# Sequence changes in a minibinder against a Streptomyces kinase-domain protein

The target was a phosphoribulokinase/uridine kinase domain-containing protein from Streptomyces.

Target sequence: MLAVSGGAGSGKTTLANGIARALPGTRIVHLDHCFHTSPELAPVVAAVEGDGFVIDFSDPLSLDWDRVRDALDAGAGEDTRLLLIEGTFALLPALASVARWSVYVDTPADLRLARKLLRKAGEGVDPEISLRGYLAHGRDAHDRHVEPLRSTAGLVVDGTRPSGELVGQIVAMLGL

Starting binder sequence: MVYENEKEYEEELKKELKEIIEELGKDIKVIPANDVAFVVKSKKGKSYYAPSDVYKVLQELLKE

Predicted structure:
């Protein structure tokens, strides 16, 4: 199993897709689809819009480990040549301990934020809400929960470089 | 979610979002959940939290 982590907007999903294109038989587990879907089961933070609360997707306690296990089991079929788990929290100890290779996509906070805001604008979503969420909570949550995972990675790649270059670097590391 | 290529990802994503629409009904709002996600809320008060990468696909499915 290869684990690929990095902050939101780091380019980790683009990198994972590129690896799968370069290595047929790669299956990707998208960890960001493994969060709890009910706020009763997860930590919450104040909504930046309105008076309510929303699930804190910046907190690893919001992961639904039953969904993670089901995804890993589904991805680990006999036809799978590489199981790639990709997500902000892919280097958590429970996942990193079973990964043969681990990669952290190291992208400066200003570039990660800029990429995320451009994606929101391109989707027709008001990027101000994402920016307010980042300023109110997401920046500190990244520093608390994500940045410490960088030092546990077997390989740290420069997320400012073109995705094709990073794919080549990782494929060479895998020796497949 | 598990996928092998971007086409398979889009197919699985559409399947998941159709199930959410069936559960909640078409009279729903998609509201940003701060920085990273969306809340899909029905008039009946039921809600579902979805990753932010689903927004465009969900809007397309609602247009029918």
């Amino acid at each position: 199993m290869l684990a690929v982590s990095g902050g939101a907007g780091s380019g980790k999903t683009t990198l994972a897709n590129g690896i799968a294109r370069a290595l047929p038989g790669t299956r990707i587990v998208h960890l960001d689809h493994c969060f709890h879907t009910s706020p009763e089961l997860a930590p919450v933070v104040a909504a930046v819009e309105g008076d309510g609360f929303v699930i804190d997707f910046s907190d690893p306690l919001s992961l639904d480990w039953d969904r993670v296990r089901d995804a890993l089991d589904a991805g680990a079929g006999e036809d799978t040549r590489l199981l790639l788990i990709e997500g902000t929290f892919a280097l958590l100890p429970a996942l990193a301990s079973v990964a043969r290779w681990s990669v952290y996509v190291d992208t400066p906070a200003d570039l990660r934020l800029a990429r995320k805001l451009l994606r929101k604008a391109g989707e027709g979503v008001d990027p101000e809400i994402s920016l307010r969420g980042y300023l109110a909570h997401g920046r500190d949550a990244h520093d608390r929960h994500v940045e410490p995972l960088r030092s546990t990675a077997g390989l740290v790649v420069d997320g400012t470089r073109p995705s094709g270059e990073l794919v080549g670097q990782i494929v060479a590391m895998l020796g497949l | 979610m598990v996928y092998e290529n971007e086409k398979e990802y889009e197919e699985e994503l559409k399947k998941e979002l159709k199930e959410i629409i069936e559960e909640l009904g078409k009279d729903i709002k998609v509201i940003p959940a701060n920085d990273v996600a969306f809340v899909v809320k029905s008039k009946k008060g039921k809600s579902y939290y979805a990753p932010s990468d689903v927004y465009k696909v969900l809007q397309e499915l609602l247009k029918e």

All structures and binding effects below were computed, and confirming them would take experiments.

## Step 1: V2I/N34D/P51N

The predicted effect of V2I/N34D/P51N on affinity was strongly detrimental. In the starting binder's loops, V2 lay against target R27 and A71, P51 touched target H33, and N34 hydrogen-bonded to the target backbone at A46 and V48. Aspartate cannot donate hydrogen bonds as asparagine does, which may have mattered, but the variant could not be placed reliably and no change was isolated. The starting design remained the template, the best design so far.

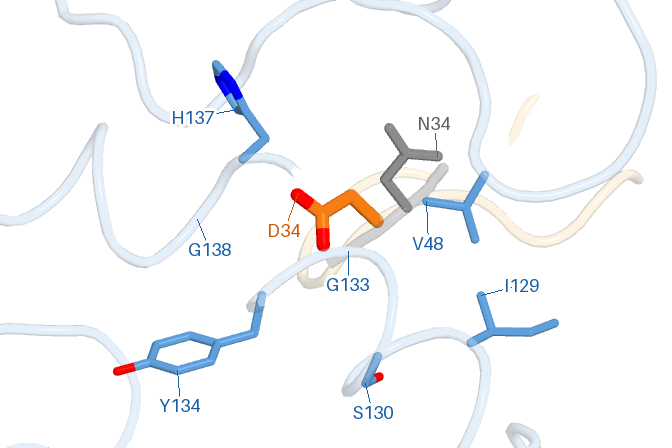
N34D beside target V48, G133 and H137, with the old side chain in gray, the new one in orange and target residues in blue. These views use one predicted model apiece and draw its polar contacts as dashes; a bond that most other predictions lack is treated as absent in the text.

## Step 2: E8R/D35A/Y49F

Variant E8R/D35A/Y49F had far lower predicted affinity than the template and was dropped. Binder E8 and D35 had formed salt bridges with target R27 and K116, respectively. Binder Y49 had rested on target T37, P39, V54, I55 and F57 and hydrogen-bonded to the backbone of target F53. No dependable binding geometry emerged, so the effects of the altered charges and the missing hydroxyl could not be separated.

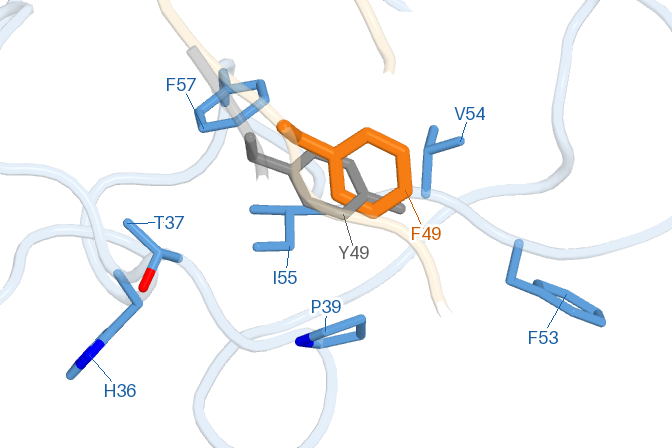
Y49F with target T37, P39, F53 and F57.

## Step 3: E8D/V36T/A50I

Compared with the template, E8D/V36T/A50I produced roughly equivalent modelled binding and was not kept. The shorter binder D8 no longer held target R27, while T36 retained contact with target F57 and I50, like the alanine before it, only grazed that ring. The binder gained packing on target H33 and V125 but lost its salt bridge to target K116, shifts that may have offset each other.

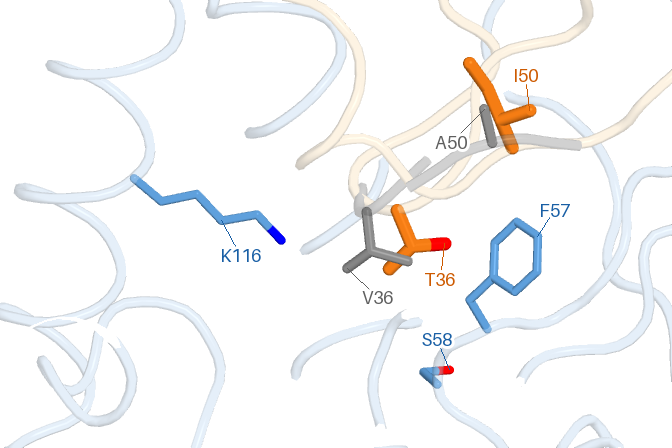
V36T and A50I with target F57, S58 and K116.

## Step 4: F38Y

Predicted binding under F38Y was preserved, and the template stood. On the binder's second strand, either ring lay against target V125. Tyrosine added a hydrogen bond to target E123 without evident benefit, perhaps because it merely replaced a bond to water.

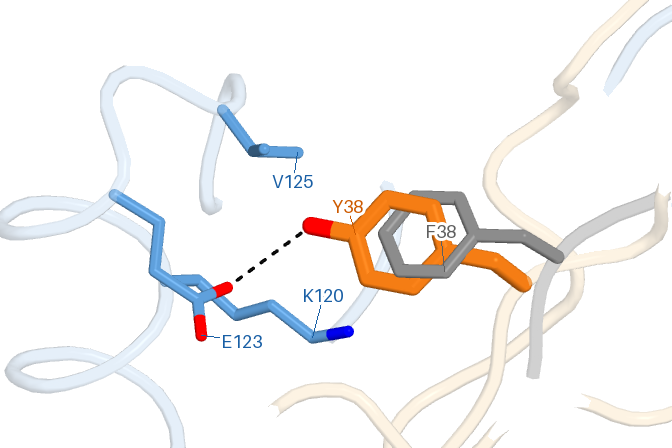
F38Y with target K120, E123 and V125.

## Step 5: A33S

For A33S, binding was expected to hold. Both alanine and serine at this binder loop position touched target V54, suggesting that the site had room for a small hydroxyl but gained little from it. The change was not carried forward.

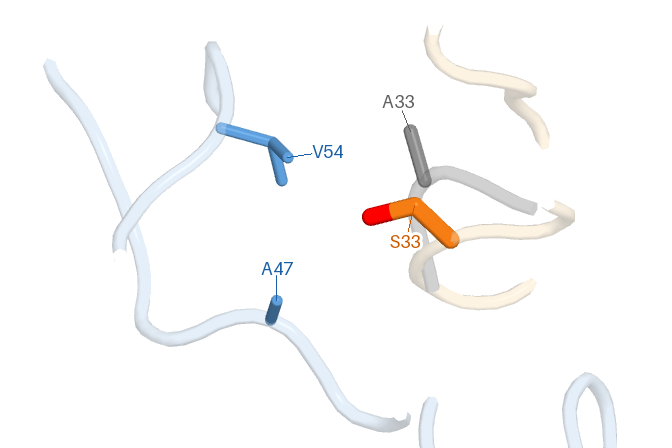
A33S with target A47 and V54.

## Step 6: M1Y/Y9V/Y49T

The computed effect of M1Y/Y9V/Y49T on affinity was severely detrimental, and the variant was discarded. Binder M1 and Y9 had engaged target H30 and H33, and binder Y49 had covered the patch around target V54 and F57. Valine and threonine offer much less reach and surface than tyrosine, a plausible cost, but the variant had no trustworthy bound structure in which to check this.

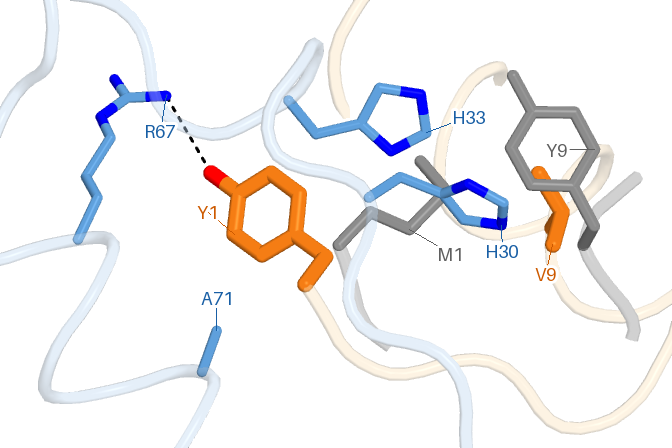
M1Y and Y9V with target H30, H33, R67 and A71.

## Step 7: V36T

Variant V36T had greatly increased predicted affinity and became the template. The local contacts did not explain this: binder V36 had packed against target F57, whereas T36 only skimmed target F57 and K116. Elsewhere, binder A33 gained a backbone hydrogen bond with target V48, and binder Y9 and P32 gained packing on target H33 and V125, respectively, although the salt bridges from binder E8 and D35 were lost. The more polar threonine may have let the loop settle differently. By inference, E8D, A50I or the pair had masked this benefit in step 3.

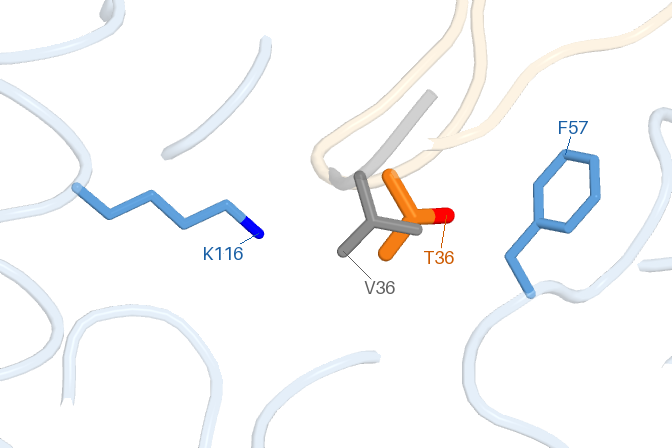
V36T with target F57 and K116.

## Step 8: T36K/A37G/V39I

Against the new template, T36K/A37G/V39I produced looser modelled binding and was not retained. Binder K36 reached target F57 and binder I39 reached target V54, but G37 lost the contacts that alanine had made with those residues. The backbone bond between binder A33 and target V48 also disappeared. The added packing apparently did not compensate.

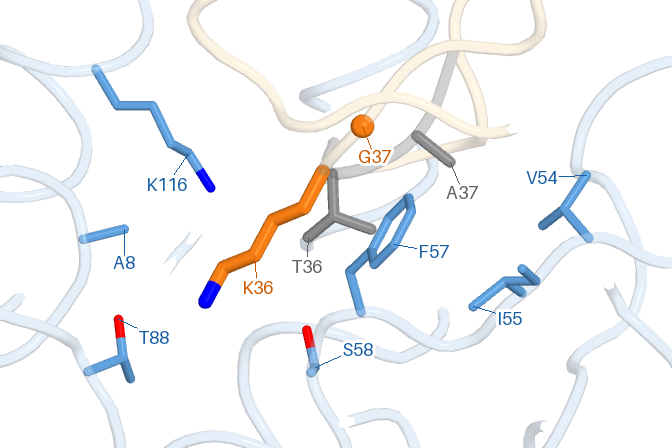
T36K and A37G with target V54, F57 and K116.

## Step 9: A37G

Predicted binding under A37G alone was greatly impaired, so the template kept alanine. Binder A37 had nestled against target V54 and F57, while glycine scarcely reached F57. Removing the methyl group reduces nonpolar surface and frees the backbone, either of which could have been costly in this template.

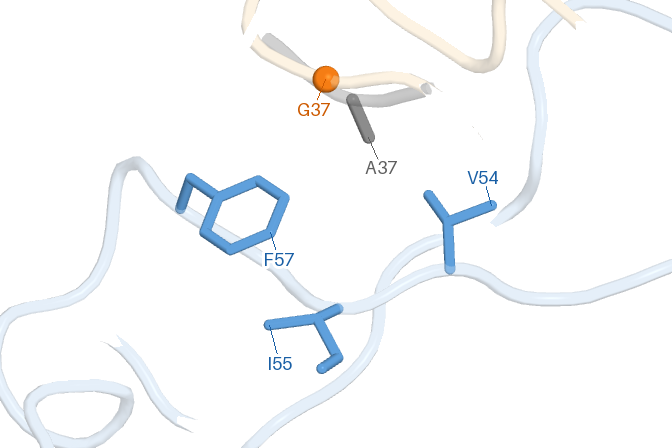
A37G with target V54, I55 and F57.

## Step 10: D35E/S47A/Y49L

For D35E/S47A/Y49L, binding was expected to rise, and the variant became the template. The longer binder E35 formed a salt bridge with target K116, where D35 had offered a backbone hydrogen bond, and stayed against target S130, G133 and Y134. Binder positions 47 and 49, on the third strand, made only glancing contacts before and after; Y49 had already lost its original broad footprint. The salt bridge was a possible explanation, but this step did not isolate it.

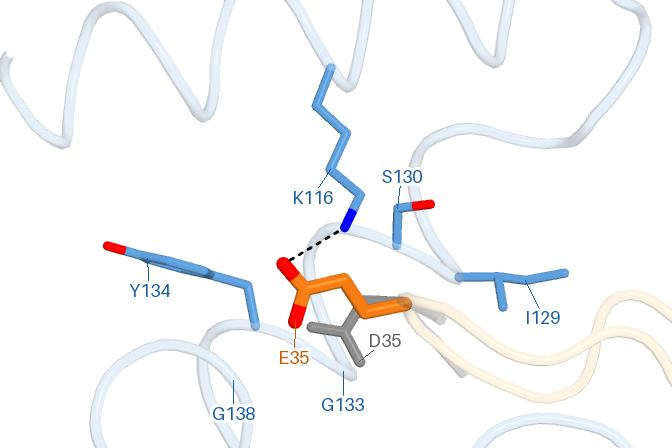
D35E with target K116, S130, G133 and Y134.

## Step 11: E4L

The predicted effect of E4L on affinity was detrimental, and the change was dropped. Near the binder's N-terminus, leucine still lay against target R27 but could not reproduce glutamate's salt bridge to it. This suggested that the charge contributed beyond packing alone.

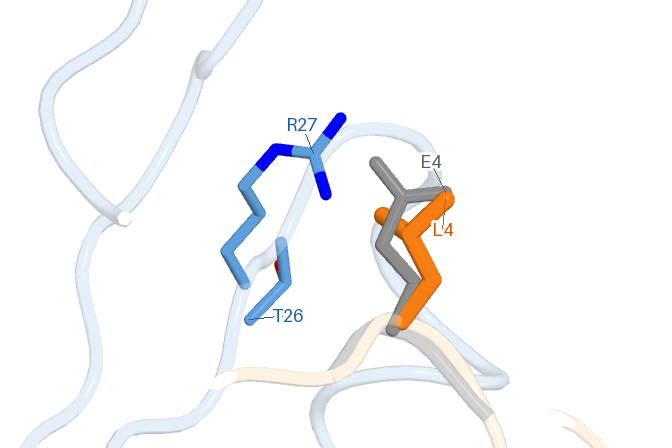
E4L with target T26 and R27.

## Step 12: D53R

Variant D53R had sharply decreased computed affinity and was set aside. Binder D53, in a loop, had hardly touched target E123, whereas arginine formed a salt bridge with target D32 and hydrogen bonds to target D32 and H33. However, binder P32 and A37 lost packing on target V125 and V54, respectively, and binder Y48 lost a backbone bond with target T37. Accommodating the long side chain may have displaced more valuable contacts.

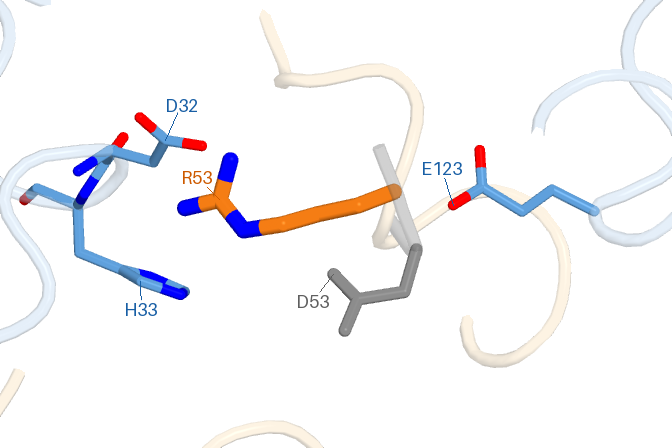
D53R with target D32, H33 and E123.

## Step 13: A37G

Compared with the current template, A37G produced tighter predicted binding and was carried forward. Glycine again gave up alanine's packing on target V54 and F57. This time binder A33 moved against target V54 and binder N34 engaged target A46 and A47, although binder A33 lost its backbone bonds to target V48 and E49. The templates here and in step 9 differed only by D35E/S47A/Y49L, so that background apparently determined whether a more flexible loop could find a favorable arrangement.

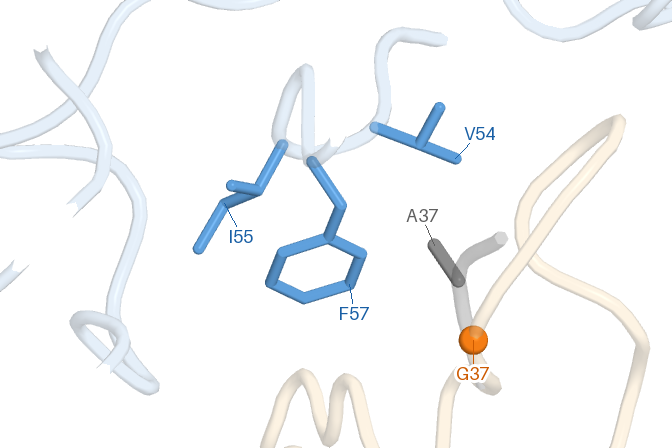
A37G beside target V54, I55 and F57.

## Step 14: N34F

Modelled binding under N34F was severely impaired, and the template kept asparagine. Binder N34 had hydrogen-bonded to the target backbone at A46 and V48. Phenylalanine made no such bonds and instead lay among target V45, V48, G133 and H137. Bulky nonpolar contact seemed a poor substitute for the amide's polar interactions.

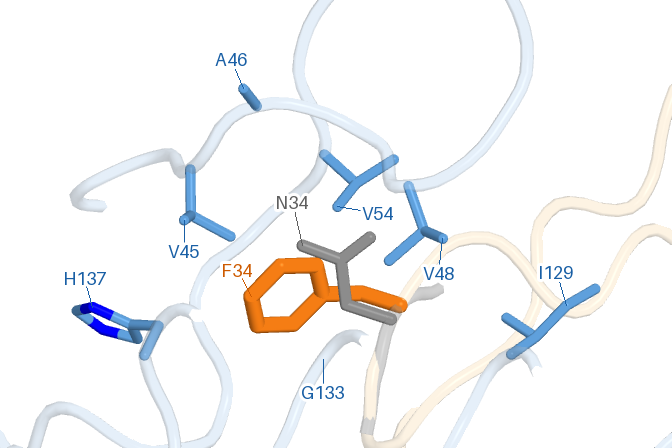
N34F with target V45, A46, V48, G133 and H137.

## Step 15: N34Q

For N34Q, binding was expected to hold steady, leaving the template unchanged. Glutamine kept the hydrogen bond to the backbone of target A46 and touched target V45, V48 and V54, while binder A33 took over hydrogen bonding to target V48. Set beside N34F, this suggested that the amide mattered more than exact side-chain length.

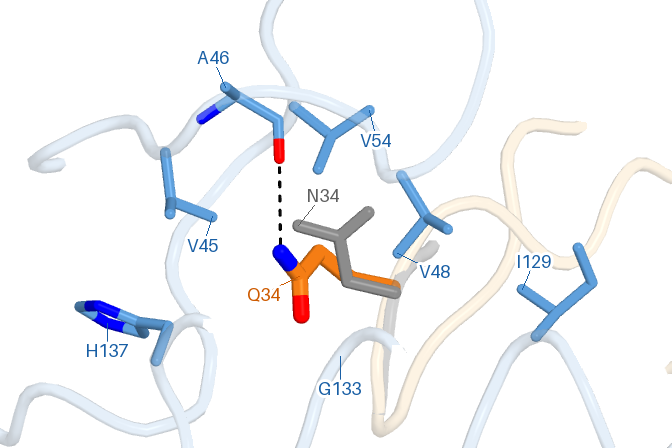
N34Q with target V45, A46, V48 and V54.

## Step 16: E35D

No appreciable effect on affinity was expected from E35D, and the template retained glutamate. Binder D35 kept the salt bridge to target K116 and the packing against target G133 and Y134. Either acid served in this background, which cautioned against crediting the gain in step 10 to D35E alone.

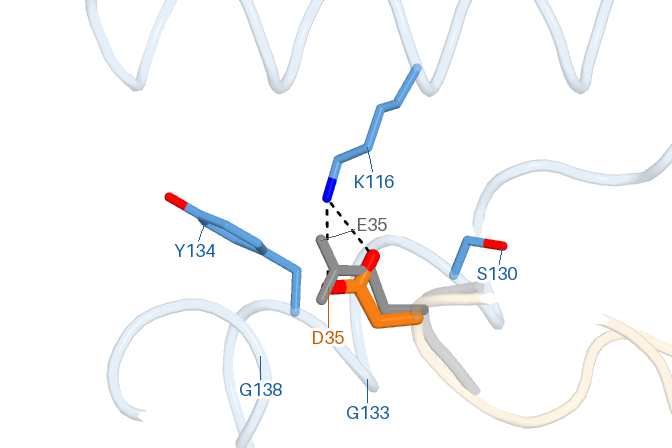
E35D with target K116, S130, G133 and Y134.

## Step 17: Y3F/A33W/T36F

Variant Y3F/A33W/T36F had much lower predicted affinity than the template and was discarded. Binder Y3 had hydrogen-bonded to target N17, A33 had sat against target V54, and T36 had brushed target A8 and F57. Large rings at binder positions 33 and 36 may have crowded the loop, but the variant's placement was too uncertain to show this.

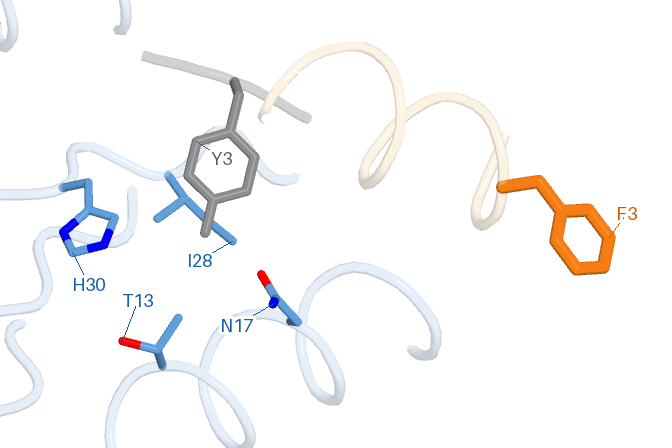
Y3F with target T13, N17, I28 and H30, shown with the variant laid onto the earlier design's pose.

## Step 18: Y3F

On its own, Y3F produced looser computed binding than the template and was not kept. Phenylalanine preserved the backbone bond with target I28 and the packing on target I28 and H30, but lost the hydrogen bond to target N17. Binder M1 also lost its backbone bond with target H30, so the hydroxyl probably helped to position the N-terminal segment. The larger decline in step 17 pointed to an added cost from A33W, T36F or both.

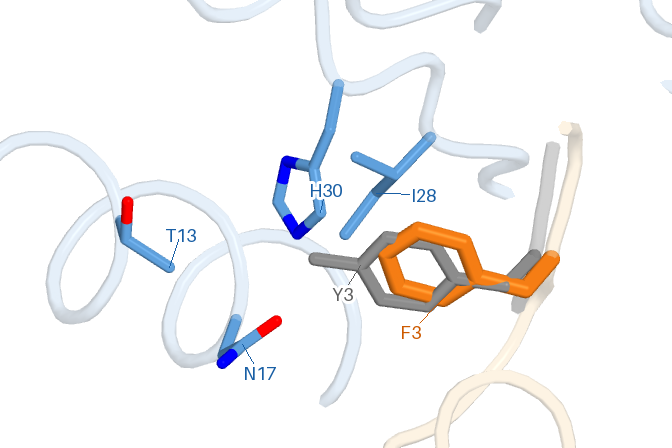
Y3F with target T13, N17, I28 and H30.

## Step 19: E6R

Predicted binding under E6R was heavily impaired, and the change was rejected. On the binder's first helix, E6 had touched target N17 and formed a salt bridge with target R21. Arginine made no stable contact, consistent with repulsion between like charges, and binder Y9 also lost its hold on target H33.

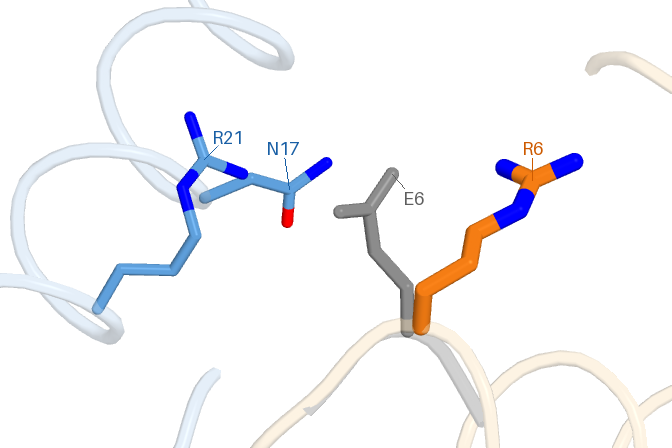
E6R with target N17 and R21.

## Final design: D35E/V36T/A37G/S47A/Y49L

The best design overall was the template from step 13, which combined the changes of steps 7, 10 and 13. Its predicted binding was far better than that of the start, and its interface was modelled with confidence.

Final binder sequence: MVYENEKEYEEELKKELKEIIEELGKDIKVIPANETGFVVKSKKGKAYLAPSDVYKVLQELLKE

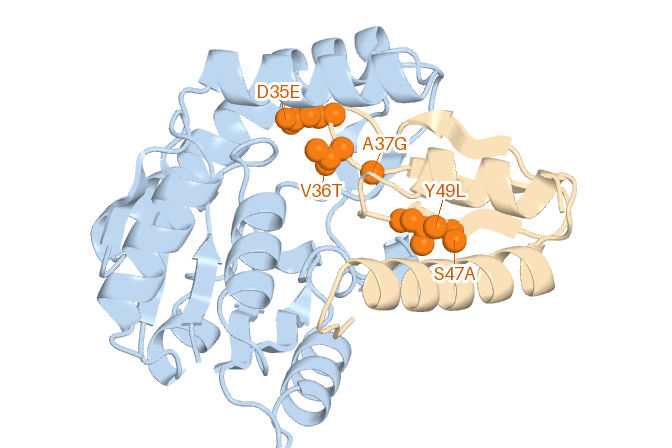
The whole final complex, with the target in pale blue, the binder in pale orange and side chains that differ from the start as orange spheres.

## What the predictions favored for this target

At the binder's N-terminus, the predictions favored backbone pairing with target I28 and H30, a tyrosine at position 3 to reach target N17, and acids at positions 4 and 6 facing target R27 and R21. In the binder's central loop, they favored a small residue at 33, an amide at 34 for the target backbone, either acid at 35 for target K116, and threonine over valine at 36. Glycine at 37 helped only once D35E/S47A/Y49L was present. Phenylalanine or tyrosine at binder position 38 suited target V125.

Other rings also carried the final interface. Binder Y9 lay on target H30 and H33, and binder Y48 covered target T37, P39, V54, I55 and F57, the patch first occupied by binder Y49. Aromatic side chains appeared to suit these sites, although no single change tested that.

The predictions disfavored removing the hydroxyl at binder position 3, replacing the acid at 4 with leucine, placing arginine at 6 or 53, and introducing a bulky ring at 34 and possibly at 33 or 36. Added contacts did not guarantee better predicted binding, and a loop change's outcome on one template did not always carry over to another.